Researcher: The site on our target, an archaeal flavodoxin-like domain-containing protein, poses a mixed chemical problem: a binder must cover exposed hydrophobic loops while accommodating nearby lysines, arginines and glutamates.

The target sequence is: MGFEYSYGELMKYAIIYWSRYGNGKKIVDYLAGKLKEKGGEVQIFKTSDVNPAAMPEADLYVFSAPTEAFNIQKNMRSFMKKLEGMEGKRYGIINTHAMERNWLHKMEKLLSKKKMVKVAGVDFRVGKDADTGNSLTGNWEKKLDEFASML

The starting minibinder, our first reference, is: SEEEDEELEDLLESAADGLEYMRELQQRQQEAAASGDEAAAAASAVSPEEVARQRREFLEVQRQILEALERRLQQ

Backbone model:
Amino acid sequence: MGFEYSYGELMKYAIIYWSRYGNGKKIVDYLAGKLKEKGGEVQIFKTSDVNPAAMPEADLYVFSAPTEAFNIQKNMRSFMKKLEGMEGKRYGIINTHAMERNWLHKMEKLLSKKKMVKVAGVDFRVGKDADTGNSLTGNWEKKLDEFASML
Amino acid sequence: SEEEDEELEDLLESAADGLEYMRELQQRQQEAAASGDEAAAAASAVSPEEVARQRREFLEVQRQILEALERRLQQ
Repeated sequence: MGFEYSYGELMKYAIIYWSRYGNGKKIVDYLAGKLKEKGGEVQIFKTSDVNPAAMPEADLYVFSAPTEAFNIQKNMRSFMKKLEGMEGKRYGIINTHAMERNWLHKMEKLLSKKKMVKVAGVDFRVGKDADTGNSLTGNWEKKLDEFASML
Repeated sequence: SEEEDEELEDLLESAADGLEYMRELQQRQQEAAASGDEAAAAASAVSPEEVARQRREFLEVQRQILEALERRLQQ
């Protein structure tokens, strides 16, 4: 009996991101690879590629953005504030930062106002110059593997 | 306007979060100094360069708030 064999292969993921220097893009590209390895169908969008009032159809949404000026970067912040029709939709969040703590709570607050349901969150501390394409350090791939396993 | 109200609200939120974060850093510095443990103090310490960077970012947020308020008063 092949029960649960197609589980995960029927999941459709939409990843929406904003990235200034490429760290966020590296993260979402790696994540997409891991989700596809699980049998998932994955689409990747920049915030500029999607109308937040007419989101693409997906089983789970992932939002990724850096922290800037003590808040979630403004393009992603504005995008989340404009989301419509997302009640009950499931999400994961990714925050990149160069600080002593992350800003995941800000993303969660915005998405909670849209009545979305949190599945997982992860953060990545980048180098001193924040949001450079070569600033990811340490075990970031392992952290993403663990994050992907929760989606 | 509604766009100007949202901009100001975002800036005020950023300022509030920035103050809380800077207070958190200051508390870590004070706790490290009070411990008397050199290794613990070093592990908790935030570099002067990081403090200066955060202070400059905070002042920039304050400047933007003042500019937003000035624009509203001239309308």

Modeller: All structures and binding outcomes here are computed, and none has been tested experimentally. The binder's first helix offers acidic side chains to target Arg77, Lys81, Arg101 and Lys106, and lays Tyr21 against the loop from Met99 to Trp103. Its third helix covers target Ala69 and Phe70.

Researcher: What happens to binding when the binder carries Gly18 to Lys and Glu20 to Gln?

Modeller: It probably deteriorates sharply. Gly18 grazes target Phe70, and Glu20 grazes target Arg101. The mutant has no reliable placement, so I can only suspect that a long, charged lysine fits poorly beside the ring.

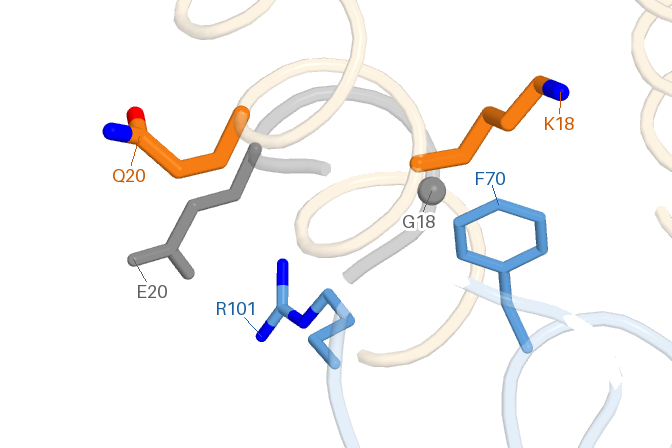
Gly18 to Lys and Glu20 to Gln near target Phe70 and Arg101, with old side chains gray, new ones orange and target residues blue. The close-ups each come from a single predicted structure, whose polar contacts are dashed; the text follows the consensus of the predictions, so the two can differ.

Researcher: What do Asp17 to Gln, Gly18 to Ile and Arg28 to Tyr do to affinity?

Modeller: They lower predicted affinity greatly, again leaving the complex uncertain. The replacements remove the charges that pair with target Lys106 and Glu100, and add branched bulk near its Phe70. Either could matter.

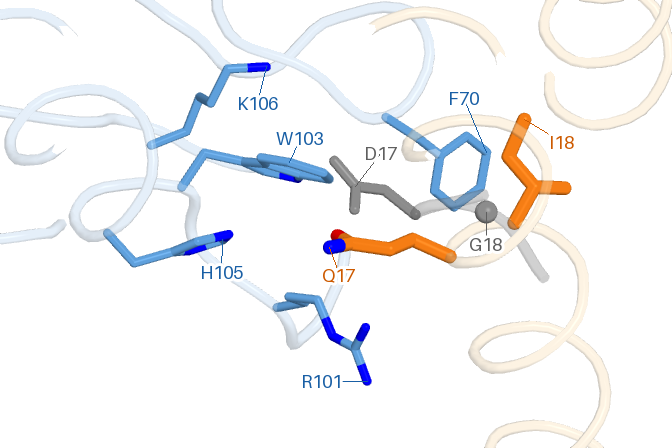
Asp17 to Gln and Gly18 to Ile near target Phe70, Arg101 and Lys106.

Researcher: Could Asp17 to Ser, Tyr21 to Phe, Leu25 to Asn and Arg28 to Tyr boost binding?

Modeller: No, they likely reduce it. Ser17 touches target Phe70 and hydrogen-bonds to Lys106, but the salt bridges to that lysine disappear. Phe21 still lies against the loop, without a hydroxyl to bond to the backbone of target Glu100. Asn25 trades contact with Glu100 for a hydrogen bond to Arg101, and Tyr28 loses the salt bridge. Together, these polar losses may outweigh the gains.

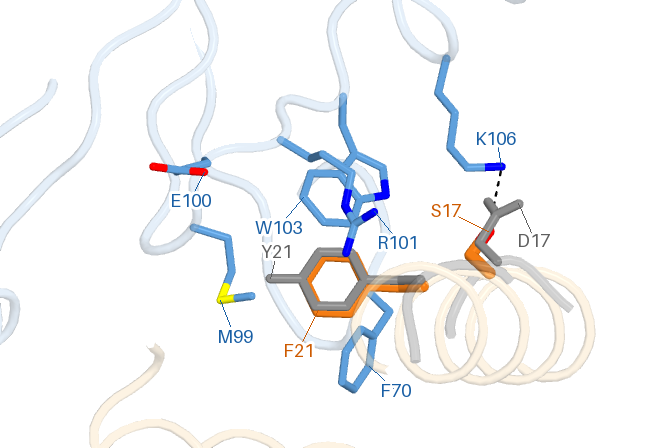
Tyr21 to Phe and Asp17 to Ser near target Phe70, Glu100 and Lys106.

Researcher: Do Gly18 to Gln and Leu25 to Val make a better or worse binder?

Modeller: A worse one, by prediction. Gln18 rests against target Phe70, but binder Phe58 loses that ring, perhaps displaced. The shorter Val25 no longer reaches target Glu100, and binder Tyr21 leaves Trp103.

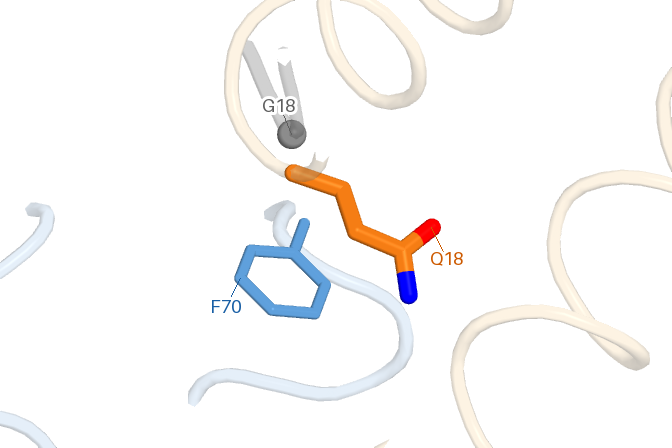
Gly18 to Gln beside target Phe70.

Researcher: Does binding get worse or better with Glu13 to Leu, Asp17 to Asn, Glu24 to Asp and Arg28 to Tyr?

Modeller: Much worse, most likely, with no dependable binding arrangement. The original residues all form salt bridges, to target Lys106, Arg101 or Glu100. Neutralizing or shortening them together plausibly removes the charge pairing that orients the first helix.

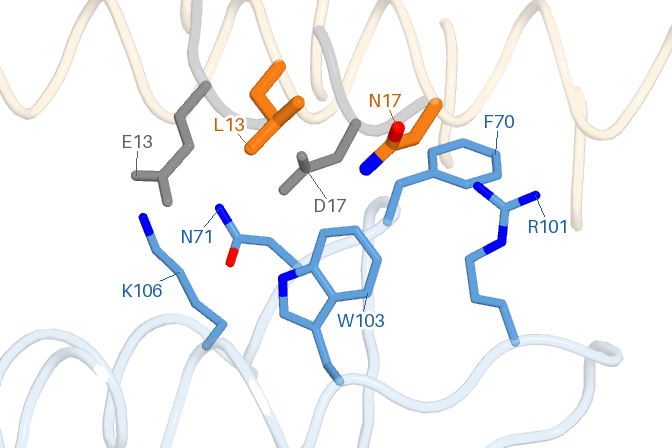
Asp17 to Asn and Glu13 to Leu near target Arg101 and Lys106.

Researcher: What happens with Glu57 to Asp and Val61 to Tyr?

Modeller: Binding probably deteriorates. Glu57 lies against target Phe70, which the shorter aspartate only brushes. Tyr61 meets target Ala69 as valine does, so its bulk seems to buy little.

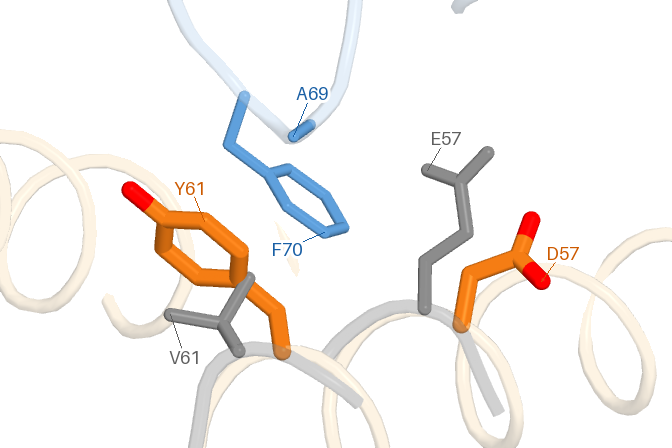
Glu57 to Asp and Val61 to Tyr beside target Ala69 and Phe70.

Researcher: What do Gln54 to Val and Arg71 to Lys do to affinity?

Modeller: They raise predicted affinity, and this mutant becomes the reference. Gln54 only skims target Phe70 and Met99, whereas valine settles against both, suiting their nonpolar surfaces. Position 71 makes no lasting contact either way, so valine is the likelier cause. Binder Glu6 also pairs with target Lys81, although Tyr21 and Arg53 lose their hydrogen bonds to the target backbone.

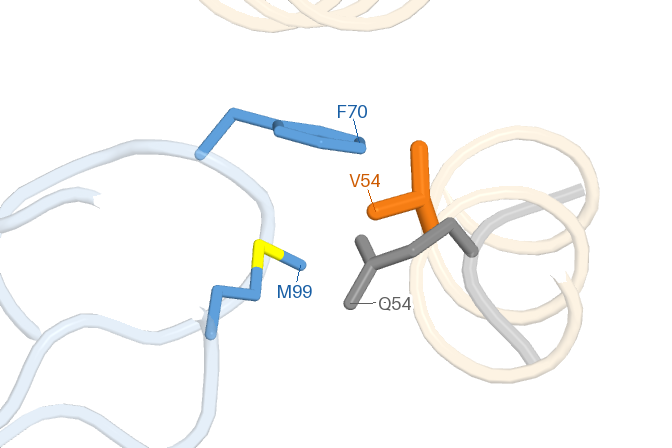
Gln54 to Val beside target Phe70 and Met99.

Researcher: Could Glu24 to Tyr and Val61 to Ile boost binding?

Modeller: No, they likely reduce it. Tyr24 gives up the salt bridge to target Arg101 for a glancing touch. Ile61 meets the same target residues as valine, Ala69 and Phe70, while binder Val54 slips off Met99. Those losses may explain the decline.

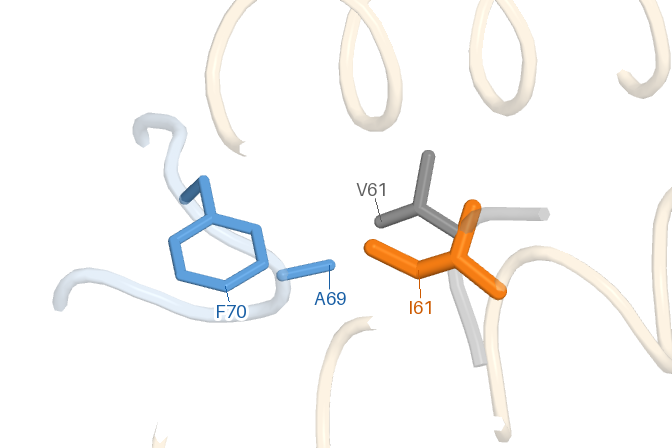
Val61 to Ile beside target Ala69 and Phe70.

Researcher: Do Ser14 to Ala, Gly18 to Ala, Arg53 to Ala and Gln64 to Leu make a better or worse binder?

Modeller: A better one, by prediction, and it becomes the reference. Ser14's hydrogen bond to the backbone of target Ala69 goes, but Ala14 and Ala18 both nestle against Phe70. Their methyl groups suit an aromatic neighbour, and alanine favors helices. Ala53 has less contact with target Ala98 and Met99 but removes a positive charge near Arg125. Leu64 just brushes target Ala69, and binder Asp17 switches from Lys106 to Arg101, which Glu24 releases. No replacement can be credited alone.

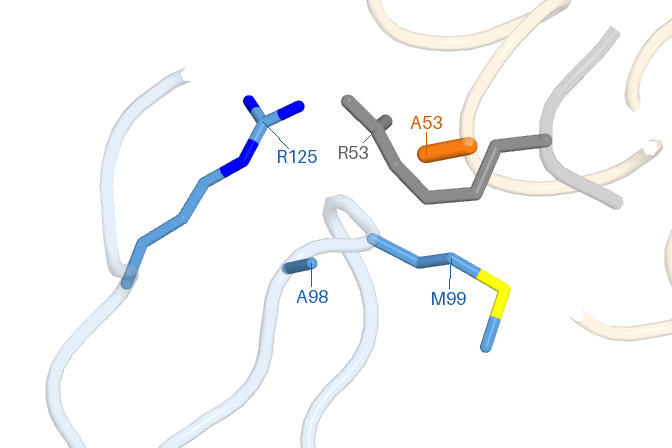
Arg53 to Ala near target Ala98, Met99 and Arg125.

Researcher: Does binding get worse or better with Asp10 to Glu, Val54 to Ala and Val61 to Ile?

Modeller: Worse, most likely. Glu10 keeps the salt bridges to target Arg77 and Lys81 but no longer lies snugly along Arg77. Ala54 hardly reaches target Met99, and Ile61 finds no new partner. Binder Ala14 also leaves Phe70, and Glu13 leaves Lys106, suggesting a looser fit.

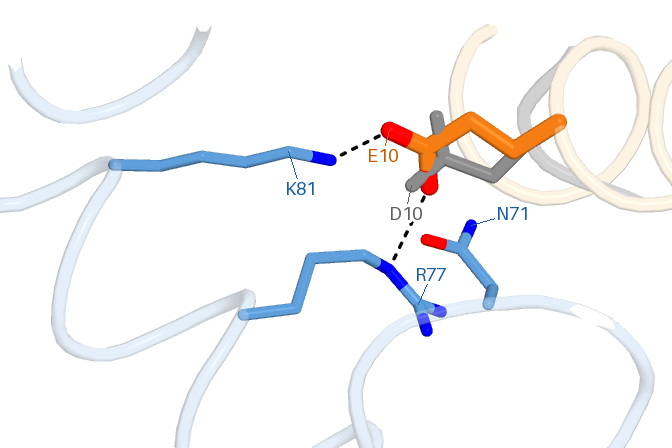
Asp10 to Glu beside target Arg77 and Lys81.

Researcher: What happens with Glu20 to Gln, Glu60 to Leu and Val61 to Leu?

Modeller: Binding probably improves, and these carry forward into the reference. Leu60 extends the contact from target Ala69 to Glu68, removing an acid beside that glutamate, which may help. Leu61 keeps Ala69 but releases Phe70. Binder Tyr21 gains target Trp103 and hydrogen bonds to the backbone of Glu100 and Arg101. Position 20 stays out of contact, and glutamine's acceptability here points toward Lys18 as the first mutant's problem.

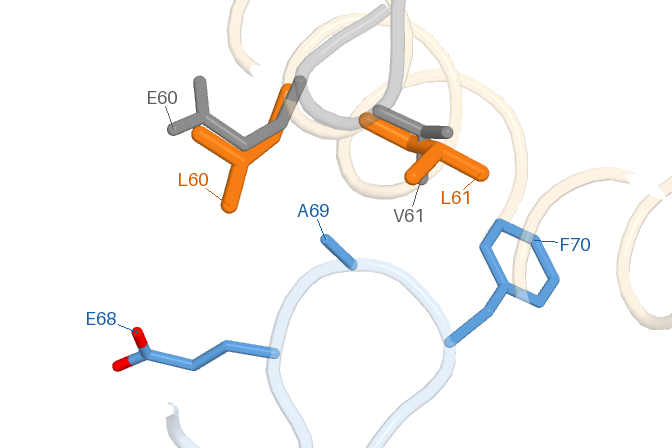
Val61 to Leu and Glu60 to Leu beside target Glu68, Ala69 and Phe70.

Researcher: What do Ala16 to Gln and Ser35 to Thr do to affinity?

Modeller: Nothing meaningful; predicted affinity holds steady and the reference stays. Neither position, in the first helix and a loop respectively, engages the target before or after.

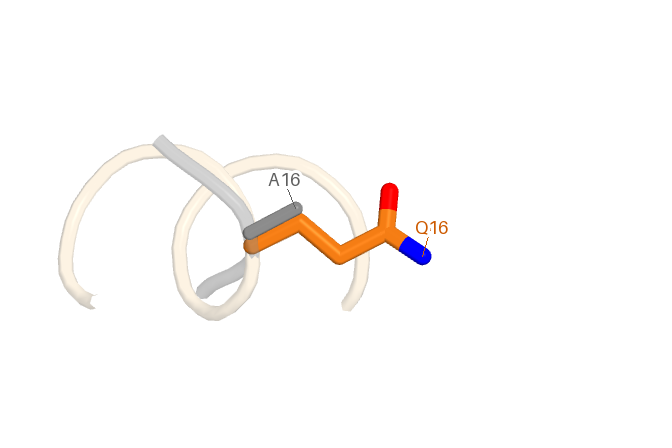
Ala16 to Gln, with no target residue close enough to draw.

Researcher: Could Glu6 to Lys, Glu7 to Pro and Ala53 to Leu boost binding?

Modeller: No, they likely reduce it greatly. Lys6 loses a faint contact with target Lys81 and brings a like charge to that region. Pro7 gives up contact with target Lys74 and the salt bridge to Arg77, and may distort the helix. Leu53 meets target Ala98 and Met99 as alanine does, while binder Tyr21 loses much of its hold.

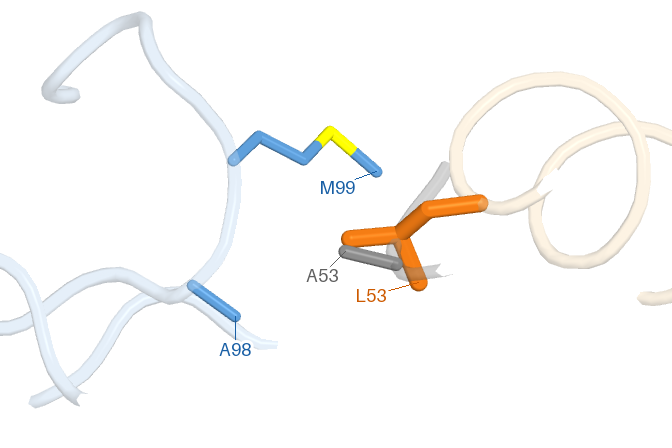
Ala53 to Leu beside target Ala98 and Met99.

Researcher: Do Glu13 to Asp, Val54 to Phe, Leu61 to Tyr and Leu64 to Met make a better or worse binder?

Modeller: A far worse one, by prediction. Asp13 keeps the salt bridge to target Lys106, and Met64 rests on Ala69. Phe54 adds target Phe70 to its Met99 contact, and Tyr61 moves from Ala69 onto Phe70 too. Binder Tyr21 loses that ring, so the new aromatics may be crowding it. Binder Glu7 also trades Arg77 for a salt bridge to Lys74.

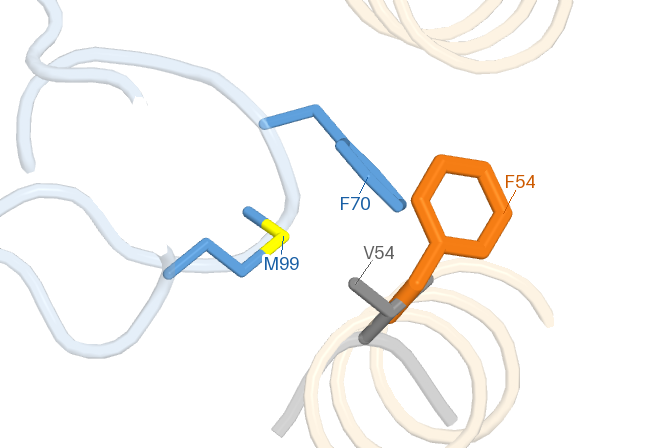
Val54 to Phe beside target Phe70 and Met99.

Researcher: Does binding get worse or better with Ala14 to Gly, Ala18 to Gly, Arg56 to Lys and Leu61 to Val?

Modeller: Worse, most likely. Lacking methyl groups, the glycines only graze target Phe70 and may loosen the helix. Lys56 loses a slight contact with target Ala98. Val61 regains Phe70, but binder Tyr21 loses both that ring and its hydrogen bonds to the loop backbone.

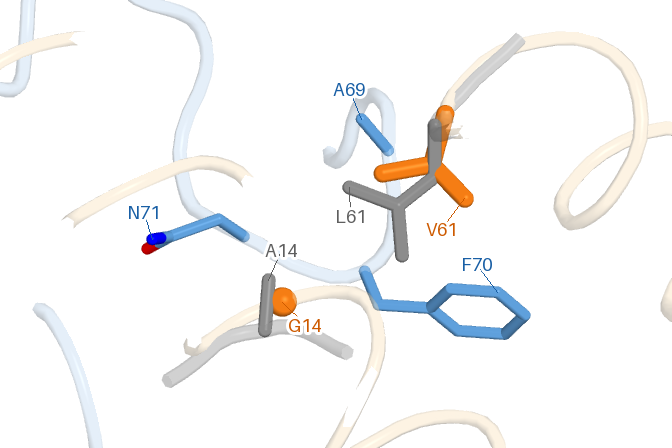
Leu61 to Val and Ala14 to Gly near target Ala69, Phe70 and Asn71.

Researcher: What happens with Glu3 to Tyr, Asp10 to Gln and Tyr21 to Ser?

Modeller: Binding probably deteriorates sharply. Tyr3 loses the salt bridge to target Lys82, and Gln10 swaps those to Arg77 and Lys81 for a hydrogen bond to Arg77. Ser21 bonds to target Arg101 but is too small to span Phe70, Met99 and Trp103. Charge pairing and aromatic contact vanish together, so their shares are unclear.

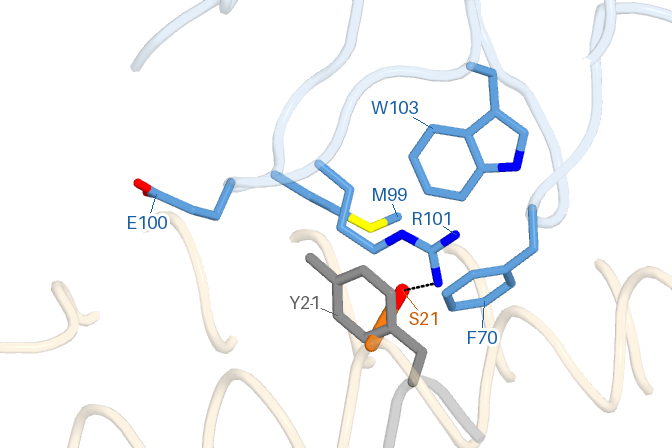
Tyr21 to Ser near target Phe70, Met99, Arg101 and Trp103.

Researcher: Which design comes out best overall?

Modeller: The last reference, predicted to bind far better than the start, with a confidently modelled interface. It carries Ala14, Ala18, Gln20, Ala53, Val54, Leu60, Leu61, Leu64 and Lys71.

Its sequence is: SEEEDEELEDLLEAAADALQYMRELQQRQQEAAASGDEAAAAASAVSPEEVAAVRREFLLLQRLILEALEKRLQQ

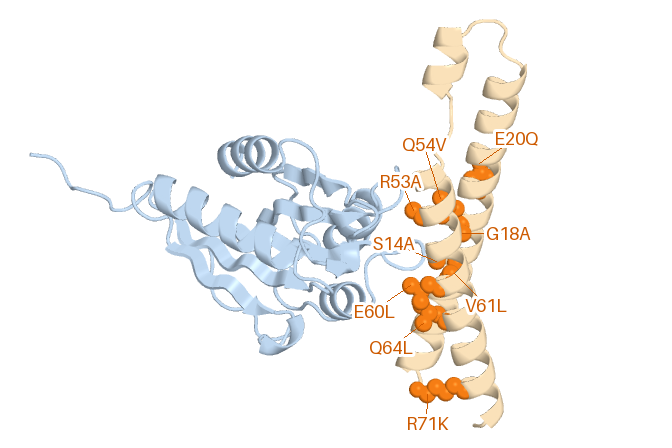
The final complex, with target pale blue, binder pale orange and side chains that differ from the start as orange spheres.

Researcher: What does this target want from a binder?

Modeller: The predictions favor close nonpolar contact around target Phe70 and Met99, flanked by complementary charges. On the binder, that means alanines at 14 and 18, alanine at 53 and valine at 54, with Glu57 and Phe58 against Phe70 and leucines at 60 and 61 over Ala69. Tyr21 supplies a ring for the hydrophobic surface and a hydroxyl for the loop backbone. Acids at 3, 7, 10, 13 and 17 meet the target's lysines and arginines, while Arg28 pairs with target Glu100 and Glu50 with Arg125.

The predictions disfavor large residues at 18, aromatics at 54 or 61, shrinking Tyr21, proline in the first helix and stripping away the paired charges. Since the replacements come in groups, these preferences are inferences about each position.